# Changes to a minibinder against a response regulatory domain

Target, a response regulatory domain-containing protein from Elusimicrobiota: MKKRILIVEDEASIIDLLTLVLTREGYEVFSCQTGRDAIATIKKVHPHLVILDVMLPGLDGASIVKIMSEDETLSSIPVIITSALVESEKLFSTHPQVKAFCSKPFVLTDFVAKAKQALGD

Starting binder, a 70-residue minibinder: QSSAEELIRGLRRMLAKAEREGGDADYLISVSGYLADLAREESRPVIRDAFRRLYEASREQLEKARAANQ

Modelled complex:
């Protein structure tokens, strides 16, 4: 049974790239392009891992993580934060649900390794 | 094998799209690094050479993208 990964990212090219990379590793990949739809999409997909961009239109990544942590049905889902700003890592450094931070531009082999680790693979 | 051929086709399409639409530098750096890693890890010479050629194409696009921003 394939593990499910949800990518929350507003740039279609980044979604396409991460989908290609993660599908190659044997994961089923879903995506969402707005923060506003993120929580509803998480509940629909029931992902085993959420890849979450910090800077989203509408509801930002920090707010999404907070909402997930406060909902018992979502608080166990590991999150990897992606960001173009290395400084944003501090926002998530103490959040137990955030398993890794991956800065842009991606080192994709490292990103895959972190995703596998977060999934227990 | 077929997995590597699918990856080559996918990355080629992504680079072609980025060339048409003006690819973002961070995106191209990510793609270039992945191609470099793929070429380094690949033991089959024909497949390794295909990754290396895509890497070179991605670097040319990145140089153009950086020049356009100056």
């Amino acid at each position: 049974m394939k593990k499910r990964i949800l990518i929350v990212e507003d740039e279609a090219s980044i979604i396409d790239l991460l989908t290609l990379v993660l599908t190659r590793e044997g994961y089923e990949v879903f995506s969402c392009q707005t923060g506003r739809d993120a929580i509803a999409t998480i509940k629909k997909v029931h992902p085993h891992l959420v890849i979450l961009d910090v800077m989203l239109p509408g509801l930002d990544g920090a707010s999404i993580v907070k909402i997930m942590s406060e909902d018992e049905t979502l608080s166990s889902i590991p999150v990897i934060i992606t960001s173009a700003l290395v400084e944003s890592e501090k926002l998530f450094s103490t959040h137990p649900q955030v398993k890794a931070f991956c800065s842009k531009p991606f080192v994709l082999t490292d990103f895959v390794a972190k995703a596998k680790q977060a999934l227990g693979d | 094998q077929s997995s590597a051929e699918e990856l080559i086709r996918g990355l080629r399409r992504m680079l072609a799209k980025a060339e048409r639409e003006g690819g973002d530098a961070d995106y191209l750096i990510s793609v270039s690094g992945y191609l470099a890693d793929l070429a380094r890890e690949e033991s089959r010479p024909v497949i390794r050479d295909a990754f290396r050629r895509l890497y070179e194409a991605s670097r040319e696009q990145l140089e153009k993208a950086r020049a356009a921003n100056q």

The target site comprised S13, I14, D16, L17, L20, V21, R24, L108 and T109 in helices, and P105 and F106 in a loop. The binder met it with helices 1 and 2. All structures and outcomes here were computed, and none was tested experimentally. Each round was built on and compared with the baseline, the best design up to then.

## The face around target L17

Round 1 made V31→A, and the predicted interaction with the target was weakened. Both side chains, on helix 2, lay against target L17, but alanine probably covered it less fully. A new salt bridge from binder K17 to target D16 did not make up the difference.

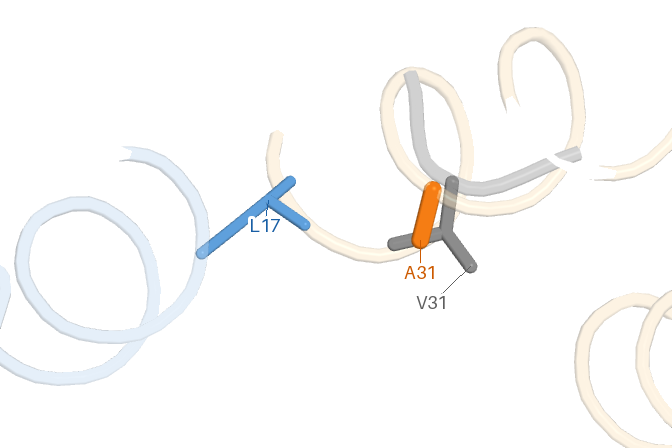
V31→A beside target L17, with the old side chain gray, the new one orange and target residues blue. These views use one predicted model apiece and draw its polar contacts as dashes; a bond that most other predictions lack is treated as absent in the text.

Once round 2 introduced Y27→G, the design became a much weaker binder in the prediction. The helix 2 tyrosine had rested on target S13 and L17, whereas glycine only grazed L17. Binder S30 gained a contact with target L108, but losing the ring, and perhaps some helix stability, apparently mattered more.

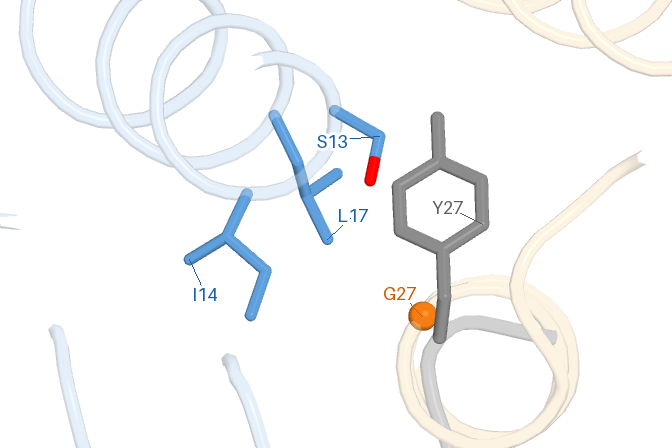
Y27→G with target S13, I14 and L17.

In round 3, M14→I/Y34→E rendered the modelled binder far less sticky toward the target. On helix 1, M14 had touched target D16, L17 and L20. On helix 2, Y34 had covered target V21 and L108 and hydrogen-bonded to R24. The variant could not be placed reliably, and this round could not separate the two changes.

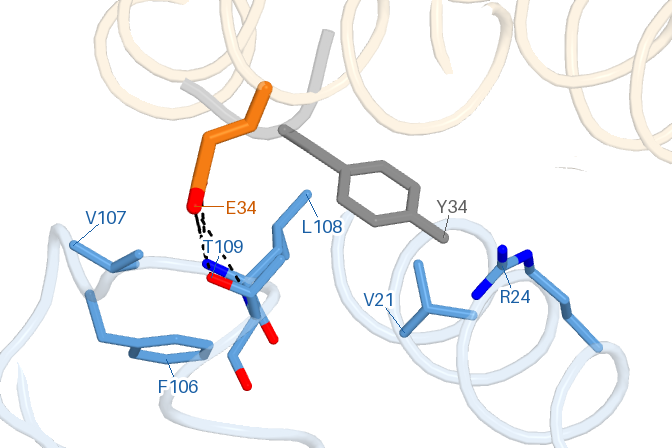
Y34→E with target V21, R24, F106, L108 and T109.

In round 4's M14→R/Y27→V variant, the computed interaction was weakened. Arginine kept methionine's contacts with target D16 and L17 and hydrogen-bonded to the S13 backbone, but lost L20. Valine only brushed target S13, I14 and L17. Either the added charge or the missing ring could have been responsible.

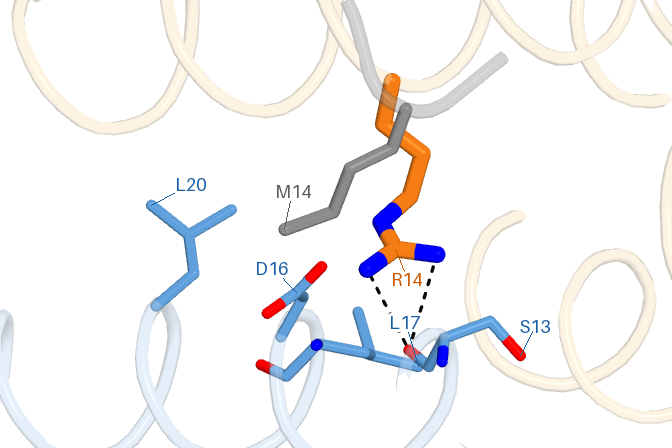
M14→R with target S13, D16, L17 and L20.

With V31→R in round 5, the design became a much weaker predicted binder. No dependable bound arrangement emerged. A long, charged side chain probably could not be accommodated where valine had met target L17. The starting design was still the baseline.

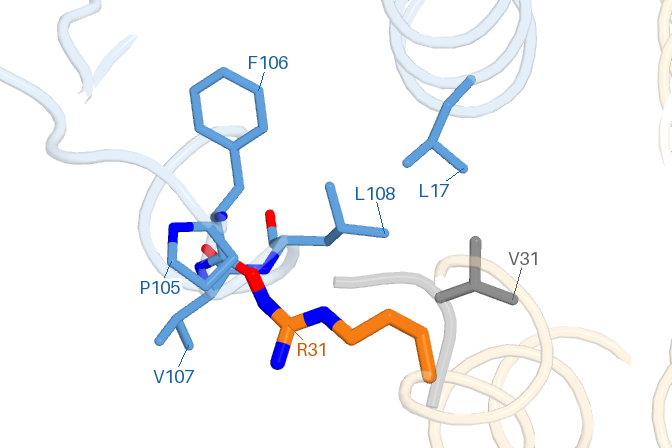
V31→R with target L17, P105, F106, V107 and L108.

## Helix 1 and the loop after it

Round 6's L7→F/G23→E made the binder stickier in the model. Phenylalanine lay against target L20 and R24, as leucine had, plausibly offering them a broader surface. In the loop, E23 hydrogen-bonded to target S13, where glycine had made no lasting contact. Binder K17 also formed a salt bridge with target D16, while binder M14 lost touch with D16. Both changes entered the baseline, their separate effects unresolved.

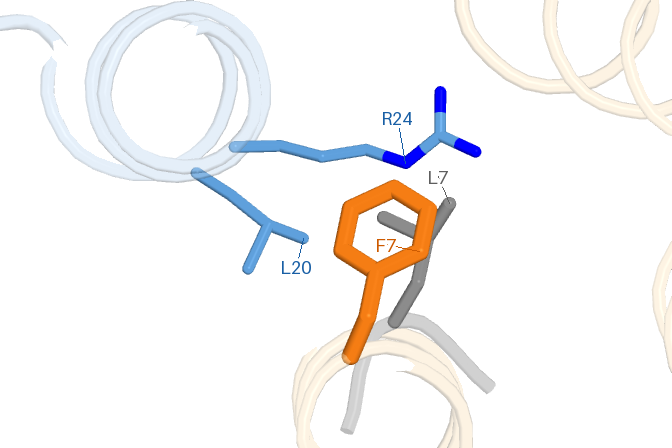
L7→F with target L20 and R24.

In the M14→K variant of round 7, the predicted interaction was weakened. Lysine retained the contacts with target L17 and L20 and also reached D16, but formed no salt bridge with it. A charge beside two leucines, left unpaired, was a likely cost.

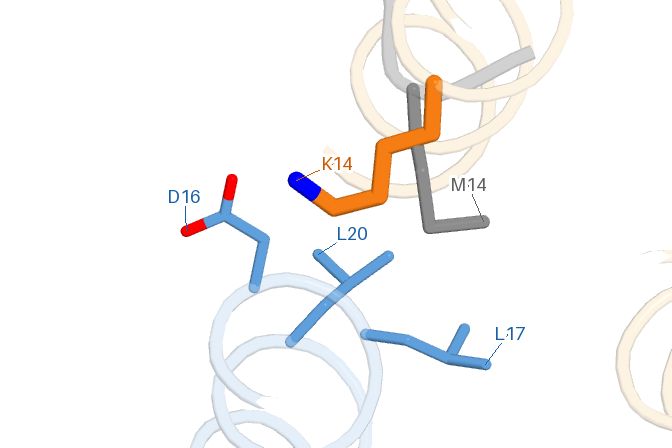
M14→K with target D16, L17 and L20.

Once round 8 introduced F7→E/S30→I, the design was expected to bind much more weakly. E7 formed a salt bridge with target R24 but gave up L20. On helix 2, isoleucine touched target L17, P105, F106 and L108, but lacked serine's hydrogen bond to the F106 backbone. Binder D24 also came near the like-charged target E11. The new contacts evidently did not offset the losses, though neither change could be singled out.

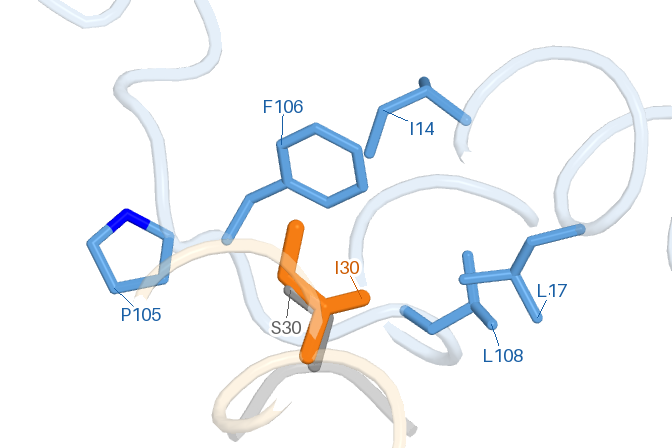
S30→I with target I14, L17, P105, F106 and L108.

In round 9, E23→K left the modelled binder about as sticky as before. Lysine hydrogen-bonded to target S13, as glutamate had, and also rested against it. The sign of the charge seemed unimportant here, and the baseline kept E23.

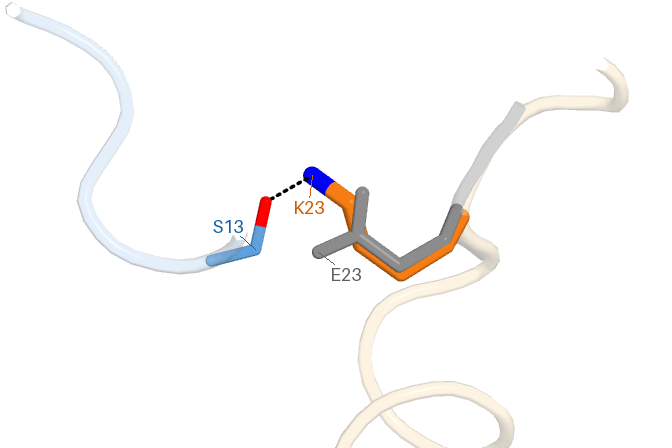
E23→K beside target S13.

Round 10 tried E23→A, and the computed interaction was preserved. Alanine lost the hydrogen bond to target S13, and binder D24 approached target E11, with no evident penalty. This pointed toward F7 as the source of round 6's gain, although simply replacing the flexible glycine might also have helped. The baseline was unchanged.

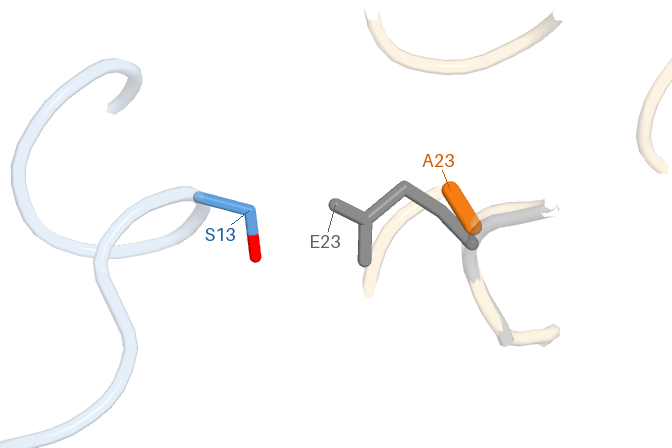
E23→A beside target S13.

With F7→I/K17→H in round 11, the design became a weaker predicted binder. Isoleucine still met target L20 and R24, but histidine lost the salt bridge to target D16. Binder L11 also left target L20, and binder E23 neared the like-charged target E11. The smaller side chain at position 7, the lost charge pair, or both could have contributed.

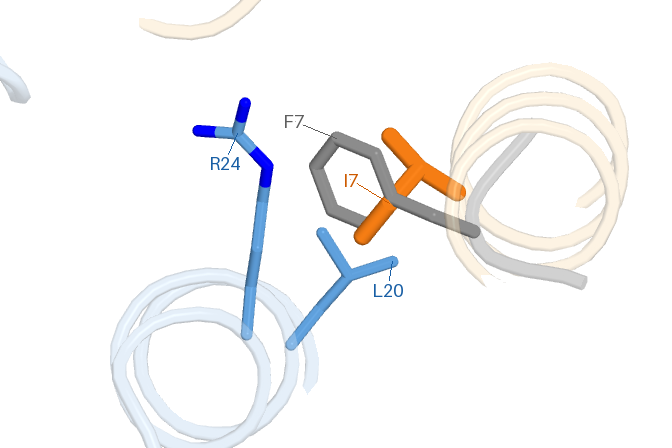
F7→I with target L20 and R24.

## Around target S13 and L17

Round 12's Y27→P rendered the binder far less sticky in the prediction. Proline scarcely reached target S13 and L17, which tyrosine had covered, and binder D24 again sat near target E11. Like glycine, proline lacked an aromatic ring and could have disturbed helix 2.

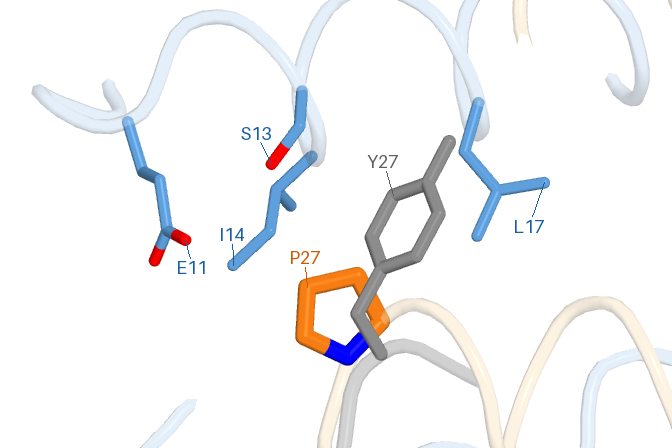
Y27→P with target E11, S13, I14 and L17.

In round 13's M14→I variant, the predicted interaction was greatly strengthened. Methionine had touched target L17 and L20, whereas isoleucine sat against D16 and L17. Binder Y27 gained a hydrogen bond to the target S13 backbone and a contact with target I14. The compact, branched side chain may have let this region seat more closely, without the charge of lysine or arginine. It joined the baseline. In hindsight, Y34→E was the likelier cause of round 3's loss, although that round used an earlier baseline.

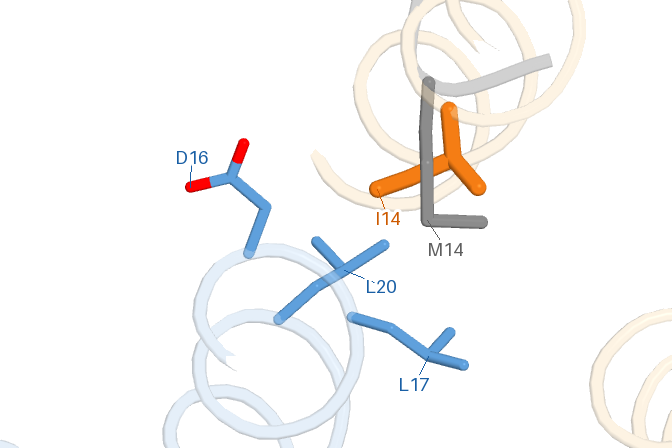
M14→I with target D16, L17 and L20.

Once round 14 introduced Y27→F, the design was predicted to bind neither more tightly nor more weakly. Phenylalanine lost the hydrogen bond to the target S13 backbone but still covered target S13, I14 and L17. The ring therefore appeared to matter more than the hydroxyl, and that bond was unlikely to explain the previous gain. Y27 stayed in the baseline.

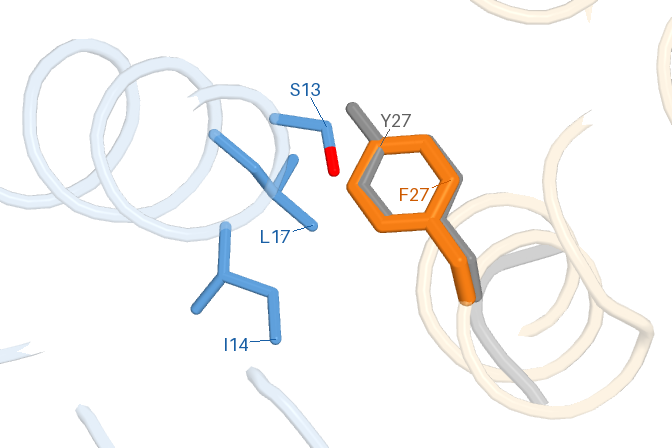
Y27→F with target S13, I14 and L17.

Round 15 repeated E23→A on the current baseline, leaving the modelled binder no more or less sticky. The hydrogen bond to target S13 again disappeared and again seemed dispensable. The change was not carried forward.

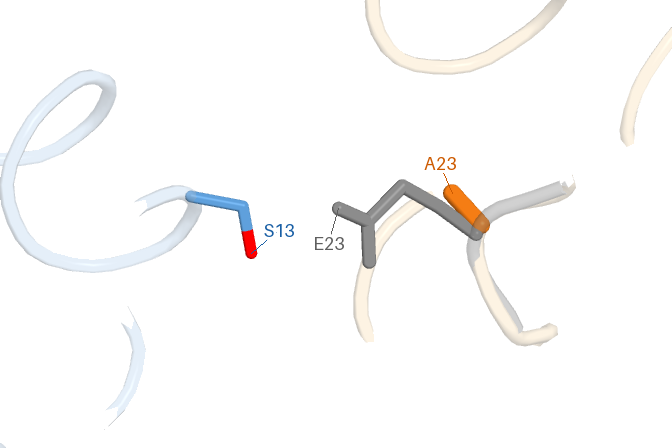
E23→A next to target S13.

## Near target L20 and R24, and across to P105

In round 16's L38→D variant, the computed interaction was greatly weakened. This helix 2 leucine had only skimmed target R24, yet with aspartate no reliable complex was obtained. So light a contact did not explain the result. The leucine may have supported the binder's own fold, or aspartate may have been repelled by target E25.

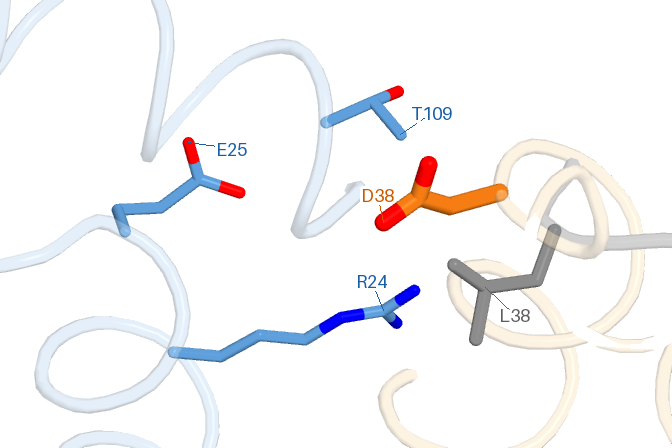
L38→D with target R24, E25 and T109.

With L11→Q/L38→E in round 17, the design became a much weaker predicted binder. L11, on helix 1, had rested on target L20, and L38 had been at the margin by target R24. The variant's placement was uncertain. Both changes replaced leucine with a polar side chain, and round 16 suggested that an acid at position 38 might have sufficed.

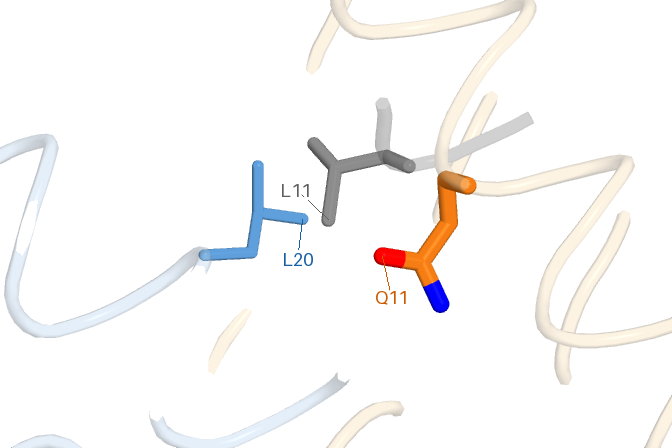
L11→Q beside target L20, with the variant superimposed on the baseline's pose.

In round 18, L11→F/I29→N made the binder less sticky in the model. Phenylalanine kept target L20 and added L17, while asparagine, on helix 2, lost isoleucine's contact with target P105. Binder I14 also left target L17, and binder S30 no longer rested on target F106. Crowding by the ring and loss of the proline contact were both plausible causes.

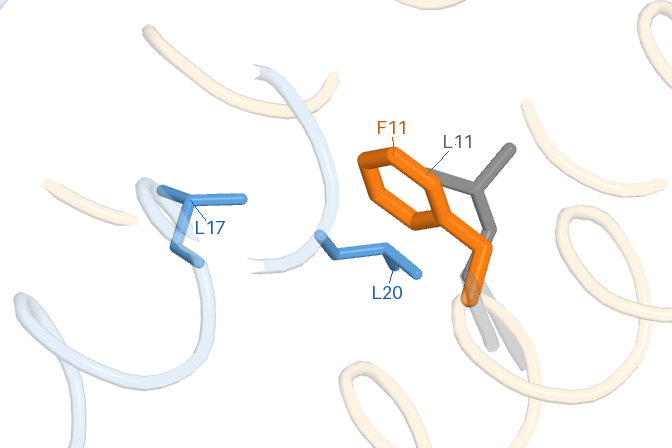
L11→F with target L17 and L20.

## The interface as a whole

The best design carried L7→F/M14→I/G23→E. It was predicted to bind far better than the start, with a confidently modelled interface.

Final binder: QSSAEEFIRGLRRILAKAEREGEDADYLISVSGYLADLAREESRPVIRDAFRRLYEASREQLEKARAANQ

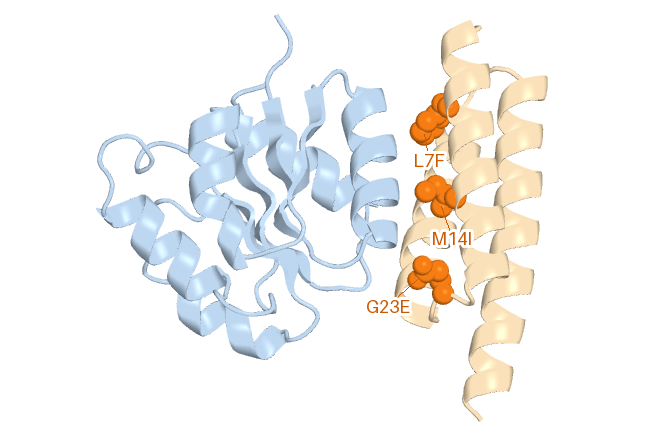
The final complex, with the target pale blue, the binder pale orange and side chains that differ from the start as orange spheres.

The predictions favored nonpolar cover for target L17 and L20. Around L17, that meant isoleucine at binder position 14, valine at 31 and an aromatic ring at 27, either tyrosine or phenylalanine. Against L20, the best design used binder F7 and L11.

Binder I29 on target P105, S30 bonded to the target F106 backbone, Y34 on target V21, L108 and T109, and K17 paired with target D16 also appeared worth keeping, although each was changed only alongside another residue. Binder D26 and D37, against target P105 and T109, went untested. Position 23 accepted glutamate, lysine or alanine.

The predictions disfavored lysine at binder position 14, alanine or arginine at 31, glycine or proline at 27, and an acid in place of L38 despite its marginal contact. Overall, they favored well-fitted hydrophobic side chains at the center of the site over extra charges there.